The surface this antibody Fv covered on the Legionella flagellar protein FliJ was helical, with aliphatic side chains set among glutamines and charged residues.

Target sequence: MNKTLIALMNKLSWQLNEVSQALQTITNEQANLQKTDAGLQKQLQKACATTTIIYPEQEISRLHFIMHKQQQSEHLKLEMKELEAQQAQLEERKIRLHTELKMLDRYQEKQQEKALANEISRQQNTIDEWVLQRKELA

Starting Fv: VH: QITLKESGPTLVKPTQTLTLTCTFSGFSRSDRIYTDSWIRQPPGKALEWLASIDFLGDTTNNPSLKSRLTVTKDTSKNQVVLTMTNMDPVDTATYYCARSIRRMLKSGTFQIWGQGTLVTVSS VL: DIQMTQSPSSLSTSVGDRVTITCRASQDIDEGLAWYQQKPGKAPKLLIYAAKILESGVASRFSGSGSGTDFTFTISSLQPEDVATYFCQQSYDTPYTFGQGTKLEIK

This is the structural model for those sequences.
Amino acid sequence: MNKTLIALMNKLSWQLNEVSQALQTITNEQANLQKTDAGLQKQLQKACATTTIIYPEQEISRLHFIMHKQQQSEHLKLEMKELEAQQAQLEERKIRLHTELKMLDRYQEKQQEKALANEISRQQNTIDEWVLQRKELA
Amino acid sequence: QITLKESGPTLVKPTQTLTLTCTFSGFSRSDRIYTDSWIRQPPGKALEWLASIDFLGDTTNNPSLKSRLTVTKDTSKNQVVLTMTNMDPVDTATYYCARSIRRMLKSGTFQIWGQGTLVTVSS
Amino acid sequence: DIQMTQSPSSLSTSVGDRVTITCRASQDIDEGLAWYQQKPGKAPKLLIYAAKILESGVASRFSGSGSGTDFTFTISSLQPEDVATYFCQQSYDTPYTFGQGTKLEIK
Repeated sequence: MNKTLIALMNKLSWQLNEVSQALQTITNEQANLQKTDAGLQKQLQKACATTTIIYPEQEISRLHFIMHKQQQSEHLKLEMKELEAQQAQLEERKIRLHTELKMLDRYQEKQQEKALANEISRQQNTIDEWVLQRKELA
Repeated sequence: QITLKESGPTLVKPTQTLTLTCTFSGFSRSDRIYTDSWIRQPPGKALEWLASIDFLGDTTNNPSLKSRLTVTKDTSKNQVVLTMTNMDPVDTATYYCARSIRRMLKSGTFQIWGQGTLVTVSS
Repeated sequence: DIQMTQSPSSLSTSVGDRVTITCRASQDIDEGLAWYQQKPGKAPKLLIYAAKILESGVASRFSGSGSGTDFTFTISSLQPEDVATYFCQQSYDTPYTFGQGTKLEIK
């Protein structure tokens, strides 16, 4: 067993777990932002509905409300775009970490196969030497 | 809100190794994806970025300081440690730790800063 | 390394005036530019990132513009609490580099 190889695999496994947890956090935040934006869209739909003409100050207040909610919605869209980009980077890193771990795992398996093959060869050589010794005595 | 505080010696002799610790405390709502950095400011001069370490422990050092810098992270103590070897009087500066949060558009910018600690390198 | 050059190095103006500070990068940094405020004896405070986007909690009198190599920071109406040193920082590539700063004073 190579201690350096084991330490590297443990580090990569820890990193993979951290990336997976970060991705879950991003997914949860995306869901929360989508819910908030859906609420904003409902408020905008109600505020934009046909109104009776009553007083100018009420119309001004309605327009300010619409503008404010539209600004909030645009901010949420920017946040969603940032989360999507972050998610894409972490997914790419997750794939690389998976690939690296798989390669190291295969390398370790090949080293164990070589060690077993060498041990079998040593045992066969020992048996052959013992057989030869017995023939000389005879 | 999260708070950063630098600690370590304020006076170091030339050729000695400087060790500074940044301790994180307080409340954070969405800080799984972050990068912590060390930045220094010589008296009356521009800020200089020294090194960064991300939430996965991967480090990036300023090439002009190469092997003099080591940044490590102790998640159990909520600490990031800067080690800088072979100190010289020109390294006299206020040293800050800073955190960069939320990636992409904010990448490489520093949202949260410690108060800074003045390190003087003198015989 | 990407070098950042600020202009002017110092500026003395009156309360209520418009303040303009420029920053030039030695190569194209797209919109990877931030602006900071630093008051004496204190740590820097991020005001603007991505050349134009105001950090949360920053007053609306601060603004930024530009892309590529030429960037501008503006205070629309100077307030007494805005006395500080302002500097730009490219966030495009490591090593991250900072402008030398612009010291802003009130007459």

Numbering is sequential along each chain shown; antibody residues are marked heavy or light, and the rest belong to FliJ. The structures and outcomes here all came from prediction, with nothing measured.

At the start, the heavy chain made the contacts. CDR-H1 lay against target Q21, A22, I26, Q86 and L90, CDR-H2 against Q15, V19, A22 and R93, and CDR-H3 against E82 and A85.

## Heavy R103T

Heavy R103, in CDR-H3, only grazed target Q86. Substituting threonine left predicted binding essentially unchanged. Threonine grazed the same residue, suggesting that the arginine contributed little in this setting. The starting design was kept.

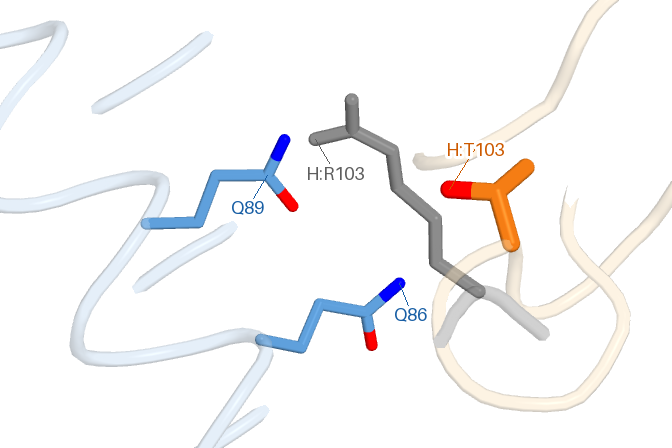
Heavy R103T beside target Q86 and Q89, with the old side chain gray, the new one orange and target residues blue. Only one of the repeated predictions is pictured each time, with dashes for its possible hydrogen bonds; some don't hold up in repeat predictions, and the text doesn't count them.

## Light I53F

Light I53, in CDR-L2, had no consistent contact with FliJ. The I53F variant was predicted to bind better than the start. The phenylalanine rested against target H75, probably because its larger, flat ring could reach a surface that isoleucine could not. This became the best design so far.

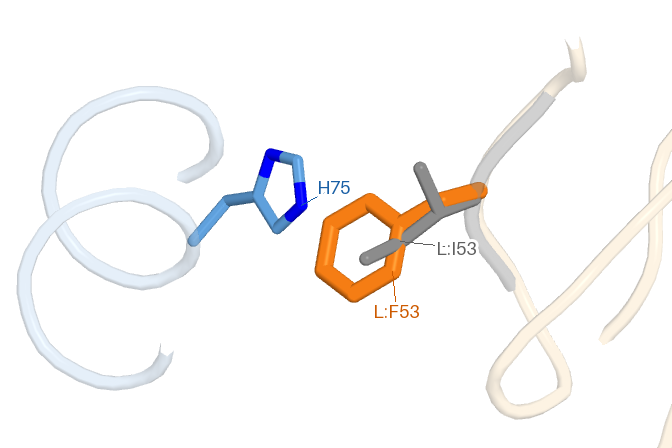
Light I53F near target H75, with the old binder superposed on the new pose.

## Heavy G57E and light G32K

Neither heavy G57 in CDR-H2 nor light G32 in CDR-L1 touched the target steadily. With glutamate and lysine in their respective places, predicted affinity was higher than for the best design so far.

Heavy E57 formed a salt bridge with target K11 and lay against W14, while light Y49, in the framework, gained a hydrogen bond to H75. Light K32 found no lasting partner. The new charge pair offered a plausible explanation, but neither substitution was tested alone. Both were carried forward.

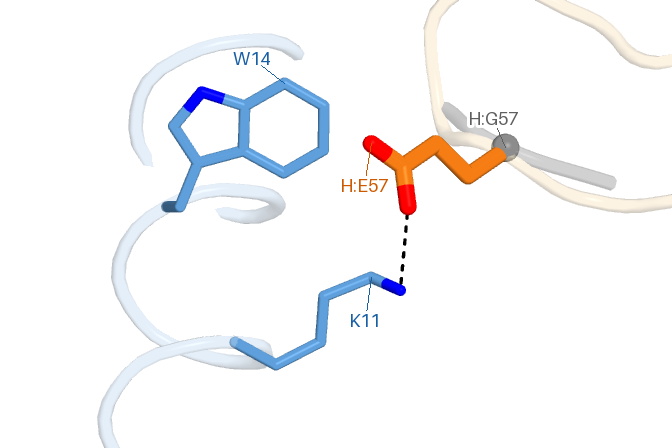
Heavy G57E with target K11 and W14.

## Heavy I33Y and light E31Y

Tyrosines replaced heavy I33, which sat against target A22 and I26 from CDR-H1, and light E31, a CDR-L1 residue without a stable contact. The computed interface ranked above that of the best design so far.

Heavy Y33 hydrogen-bonded to target E29, and light Y31 leaned on L78 while hydrogen-bonding to E82. Heavy R32 also settled against A22, and heavy R103 against E29 and L83. Tyrosine may suit this mixed surface because its ring can cover carbon while its hydroxyl donates to a carboxylate. The credit belonged to the pair, and both were kept.

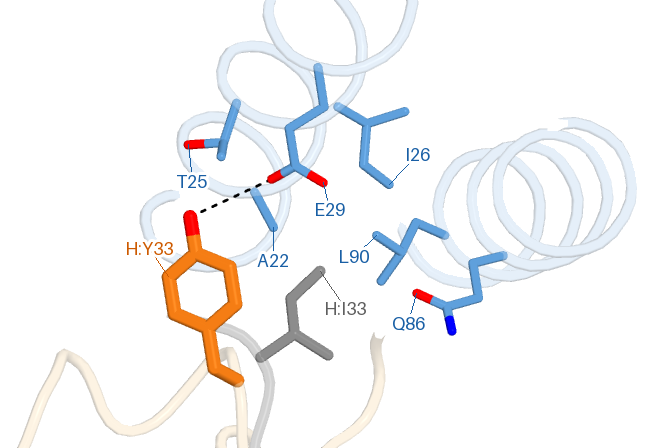
Heavy I33Y among target A22, T25, I26, E29, Q86 and L90.

## Heavy L105I

Heavy L105, in CDR-H3, nestled among target H75, L78, E79 and E82. Changing it to isoleucine weakened predicted binding. Isoleucine touched the same four residues, but contacts shifted elsewhere: heavy Y33 lost its hydrogen bond to E29, and heavy R103 its packing there. Branching closer to the backbone may have altered how the loop sat. Leucine stayed.

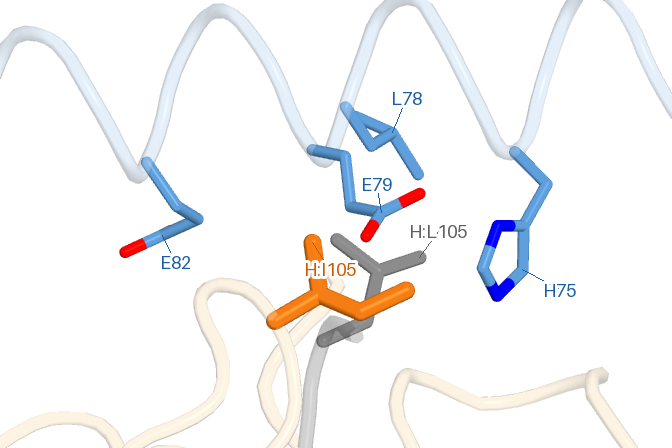
Heavy L105I with target H75, L78, E79 and E82.

## Heavy R103Y and heavy L105H

By now heavy R103 made a salt bridge with target E29, hydrogen-bonded to Q86 and touched L83. It became tyrosine, while histidine replaced heavy L105 in its site among H75, L78, E79 and E82. The variant was predicted to bind far worse than the best design so far.

The tyrosine lay against L83 and Q86 without either polar interaction. The histidine gained a backbone hydrogen bond with E79 but lost H75 and E82. Losing both a charge pair and a snug aliphatic fit was probably costly, and neither substitution was kept.

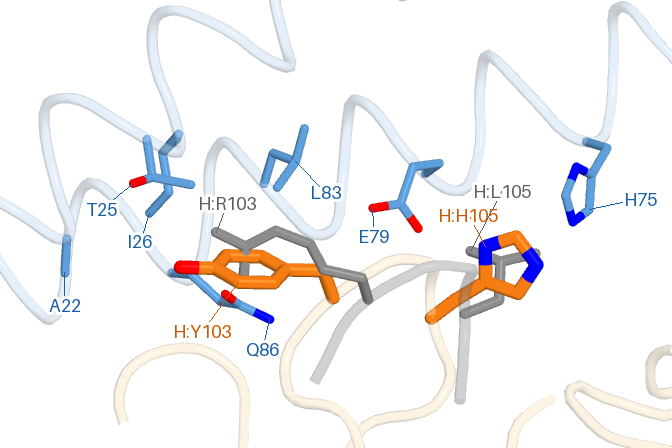
Heavy R103Y and L105H with target residues including H75, E79, L83 and Q86.

## Light Y31W

Light Y31 covered target L78 and hydrogen-bonded to E82. With tryptophan there, modelled affinity was similar to that of the best design so far. The indole kept the L78 contact without the hydrogen bond, so that bond appeared dispensable when a large ring remained. Tyrosine was retained.

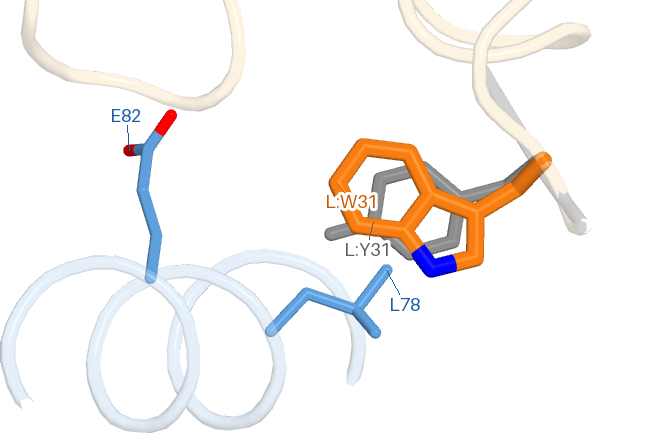
Light Y31W beside target L78 and E82.

## Heavy D58Y and heavy R103I

Heavy D58, in CDR-H2, paired with target R93, while heavy R103 engaged E29, L83 and Q86. With tyrosine and isoleucine respectively, the computed interface ranked below that of the best design so far.

Heavy Y58 only brushed Q15, R93 and L97, and heavy I103 kept just packing against L83 and Q86. Heavy D54 took over the pairing with R93, but apparently this did not offset the loss of two salt bridges and the heavy Y33 bond to E29. The variant was set aside.

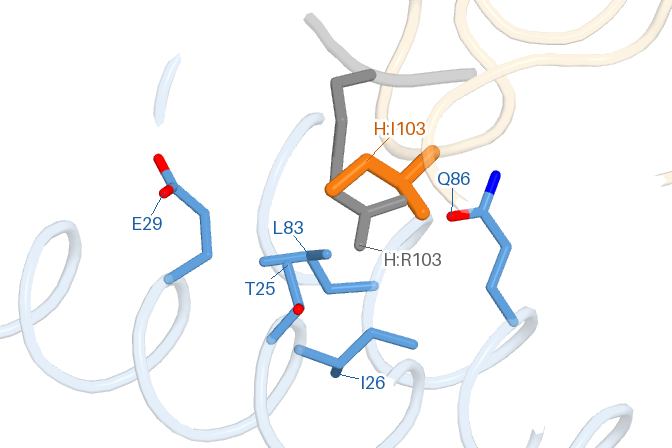
Heavy R103I among target T25, I26, E29, L83 and Q86.

## Heavy M104H

Heavy M104, in CDR-H3, made only glancing contact with target H75 and E79. Histidine in its place weakened predicted binding. It hydrogen-bonded to E79 and pressed against E79 and L83, but neighboring heavy R103 lost its hold on L83 and Q86. The ring may have gained its contacts at that neighbor's expense. Methionine stayed.

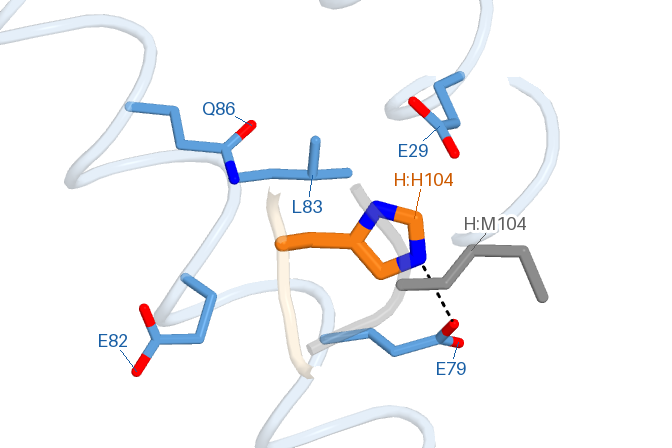
Heavy M104H near target E29, E79, E82, L83 and Q86, with the old binder superposed on the new pose.

## Heavy R32T and heavy Y33L

In CDR-H1, heavy R32 hydrogen-bonded to target Q21 and touched A22, and heavy Y33 reached E29. The variant carrying threonine and leucine was expected to bind worse than the best design so far. Threonine scarcely reached A22 and T25, while leucine lay on A22 and I26, as the original isoleucine had. Shorter side chains probably left this loop's polar partners out of reach, though their effects were not separated. Neither was kept.

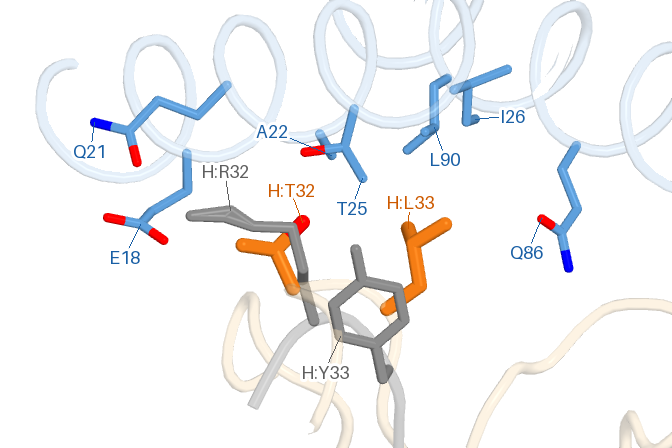
Heavy R32T and Y33L with target residues including Q21, A22, T25 and I26.

## Light Y31A and light F53Y

Alanine replaced light Y31, which contacted target L78 and E82, and tyrosine replaced light F53, which lay against Q71 and H75. Predicted affinity was far lower than for the best design so far.

Alanine made no consistent contact, tyrosine retained only H75, and light Y49 lost its packing on H75. Removing the ring from L78 was a likely cost, but the added hydroxyl at light 53 could also have contributed. Both were discarded.

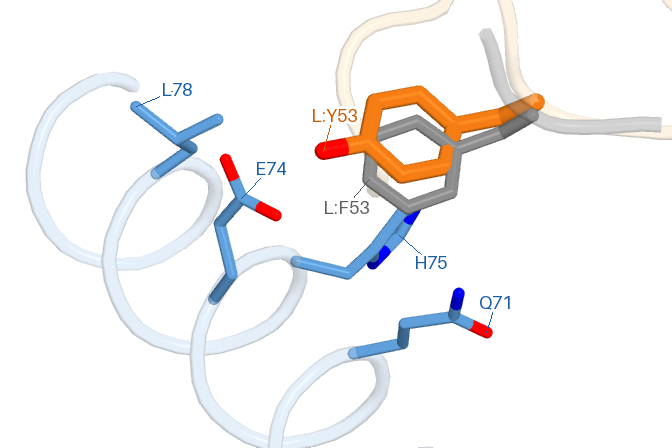
Light F53Y with target Q71, E74, H75 and L78.

## Light D30P and light F53L

Light D30, in CDR-L1, formed a salt bridge with target K81. It became proline, and light F53, against Q71 and H75, became leucine. The computed interface ranked far below that of the best design so far.

The variant could not be placed reliably on FliJ, so there were no contacts to interpret. Proline removes the charge and constrains the backbone, and leucine lacks the aromatic face; either might have mattered. Neither went forward.

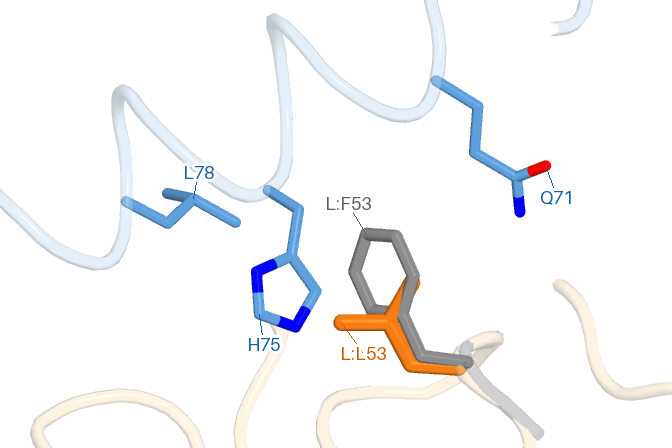
Light F53L near target Q71, H75 and L78, with the variant superposed on the earlier design's pose.

## Heavy L56F and heavy D58G

In CDR-H2, heavy L56 touched target Q15 and V19 and made a backbone hydrogen bond with Q15, while heavy D58 paired with R93. Substituting phenylalanine and glycine greatly weakened predicted binding.

Phenylalanine kept the backbone bond and spread over E18, V19, L90 and R93. Glycine had no steady partner, and heavy D54 again picked up R93. Farther off, heavy R103 lost L83 and Q86. Extra bulk beside a more flexible backbone may have disturbed the fit. The pair was dropped.

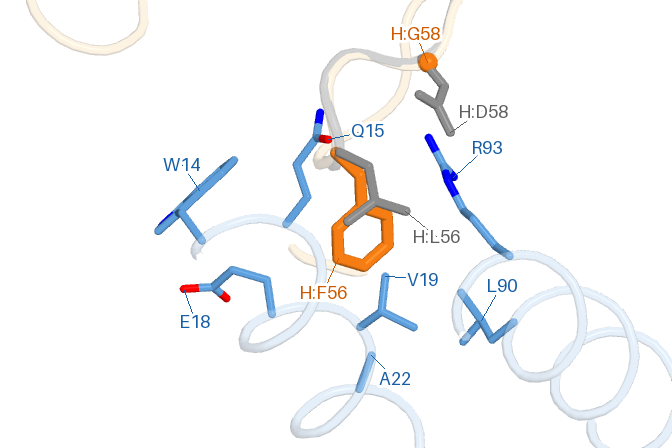
Heavy L56F and D58G with target residues including Q15, E18, V19, L90 and R93.

## Heavy D58S and light F53M

Serine replaced heavy D58, the partner of target R93, and methionine replaced light F53 on Q71 and H75. This variant was predicted to bind much worse than the best design so far.

Serine only skimmed R93, which again paired with heavy D54, and methionine held H75 alone. Heavy E57 also came away from W14. Loosening two separate parts of the interface probably explained the drop, in unknown shares. Neither substitution was retained.

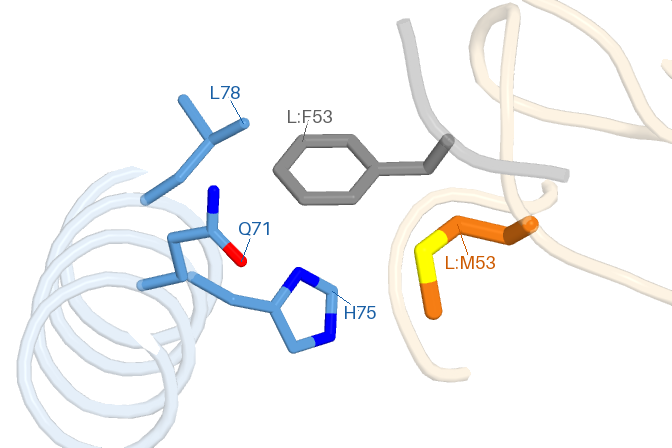
Light F53M beside target Q71, H75 and L78.

## Heavy R102Q

Heavy R102, in CDR-H3, met the target through a backbone hydrogen bond with Q86. With glutamine there, modelled affinity was far lower than for the best design so far.

The backbone bond survived, while heavy Y33 shifted from E29 to A22 and T25, and heavy R32 and R103 lost some packing. These changes did not explain so large a drop; the arginine may have supported the loop's shape or complemented the acidic surface nearby. It stayed.

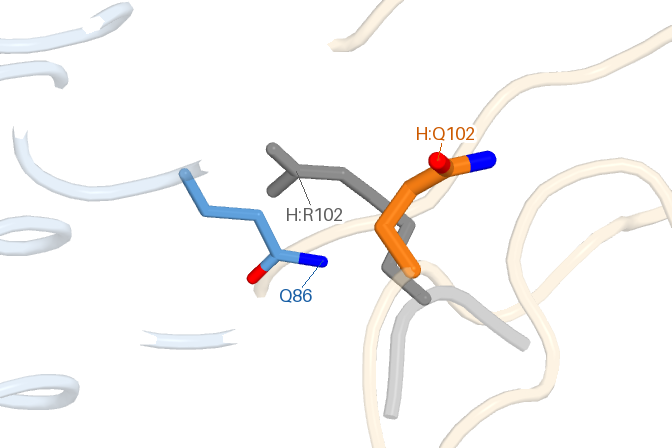
Heavy R102Q beside target Q86.

## Heavy E57D

Heavy E57, which paired with target K11 and lay against W14, was shortened to aspartate. The computed interface ranked about level with that of the best design so far.

Aspartate kept both contacts, suggesting that either acid could serve. Elsewhere, heavy D31 approached the like-charged E29, heavy Y33 traded its E29 bond for packing on A22 and T25, and heavy R103 left L83. Those shifts carried no evident net cost, a caution against blaming similar ones for earlier losses. Glutamate was retained.

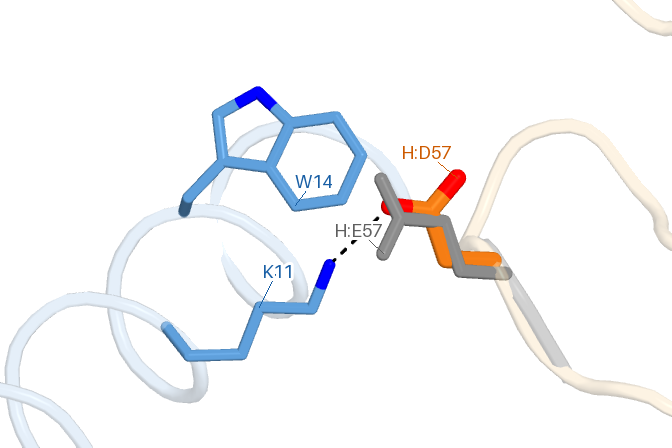
Heavy E57D with target K11 and W14.

## The overall best design

The best design combined heavy I33Y and G57E with light E31Y, G32K and I53F. Its predicted binding was far better than that of the start, and its interface was modelled with confidence.

Final Fv: VH: QITLKESGPTLVKPTQTLTLTCTFSGFSRSDRYYTDSWIRQPPGKALEWLASIDFLEDTTNNPSLKSRLTVTKDTSKNQVVLTMTNMDPVDTATYYCARSIRRMLKSGTFQIWGQGTLVTVSS VL: DIQMTQSPSSLSTSVGDRVTITCRASQDIDYKLAWYQQKPGKAPKLLIYAAKFLESGVASRFSGSGSGTDFTFTISSLQPEDVATYFCQQSYDTPYTFGQGTKLEIK

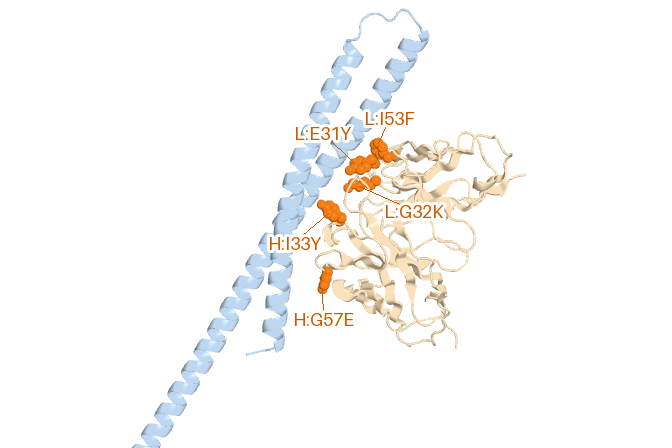
The whole final complex, with FliJ pale blue, the antibody pale orange and side chains that differ from the start as orange spheres.

## What FliJ wants from a binder

The predictions favored a binder that engaged FliJ with both chains. On the light chain, that meant phenylalanine at 53 against target Q71 and H75, and tyrosine or tryptophan at 31 over L78. Heavy L105 shared this patch and was preferred even to isoleucine. Elsewhere, the favored design placed heavy F55 and L56 against the stretch from Q15 to A22, with the long hydrogen-bond donors heavy R32 and Y33 reaching Q21 and E29.

Around this packing, the predictions favored complementary charges: either acid at heavy 57 for target K11, aspartate at heavy 58 for R93 and, once it was engaged, arginine at heavy 103 for E29. Light D30 and K52 paired with target K81 and E74, though neither was tested alone.

The clearest substitutions to avoid were heavy R102Q, M104H and L105I, each of which lowered predicted binding by itself while keeping or adding local contacts. Variants that removed heavy D58, or replaced light F53, also consistently ranked lower, although each carried a second substitution.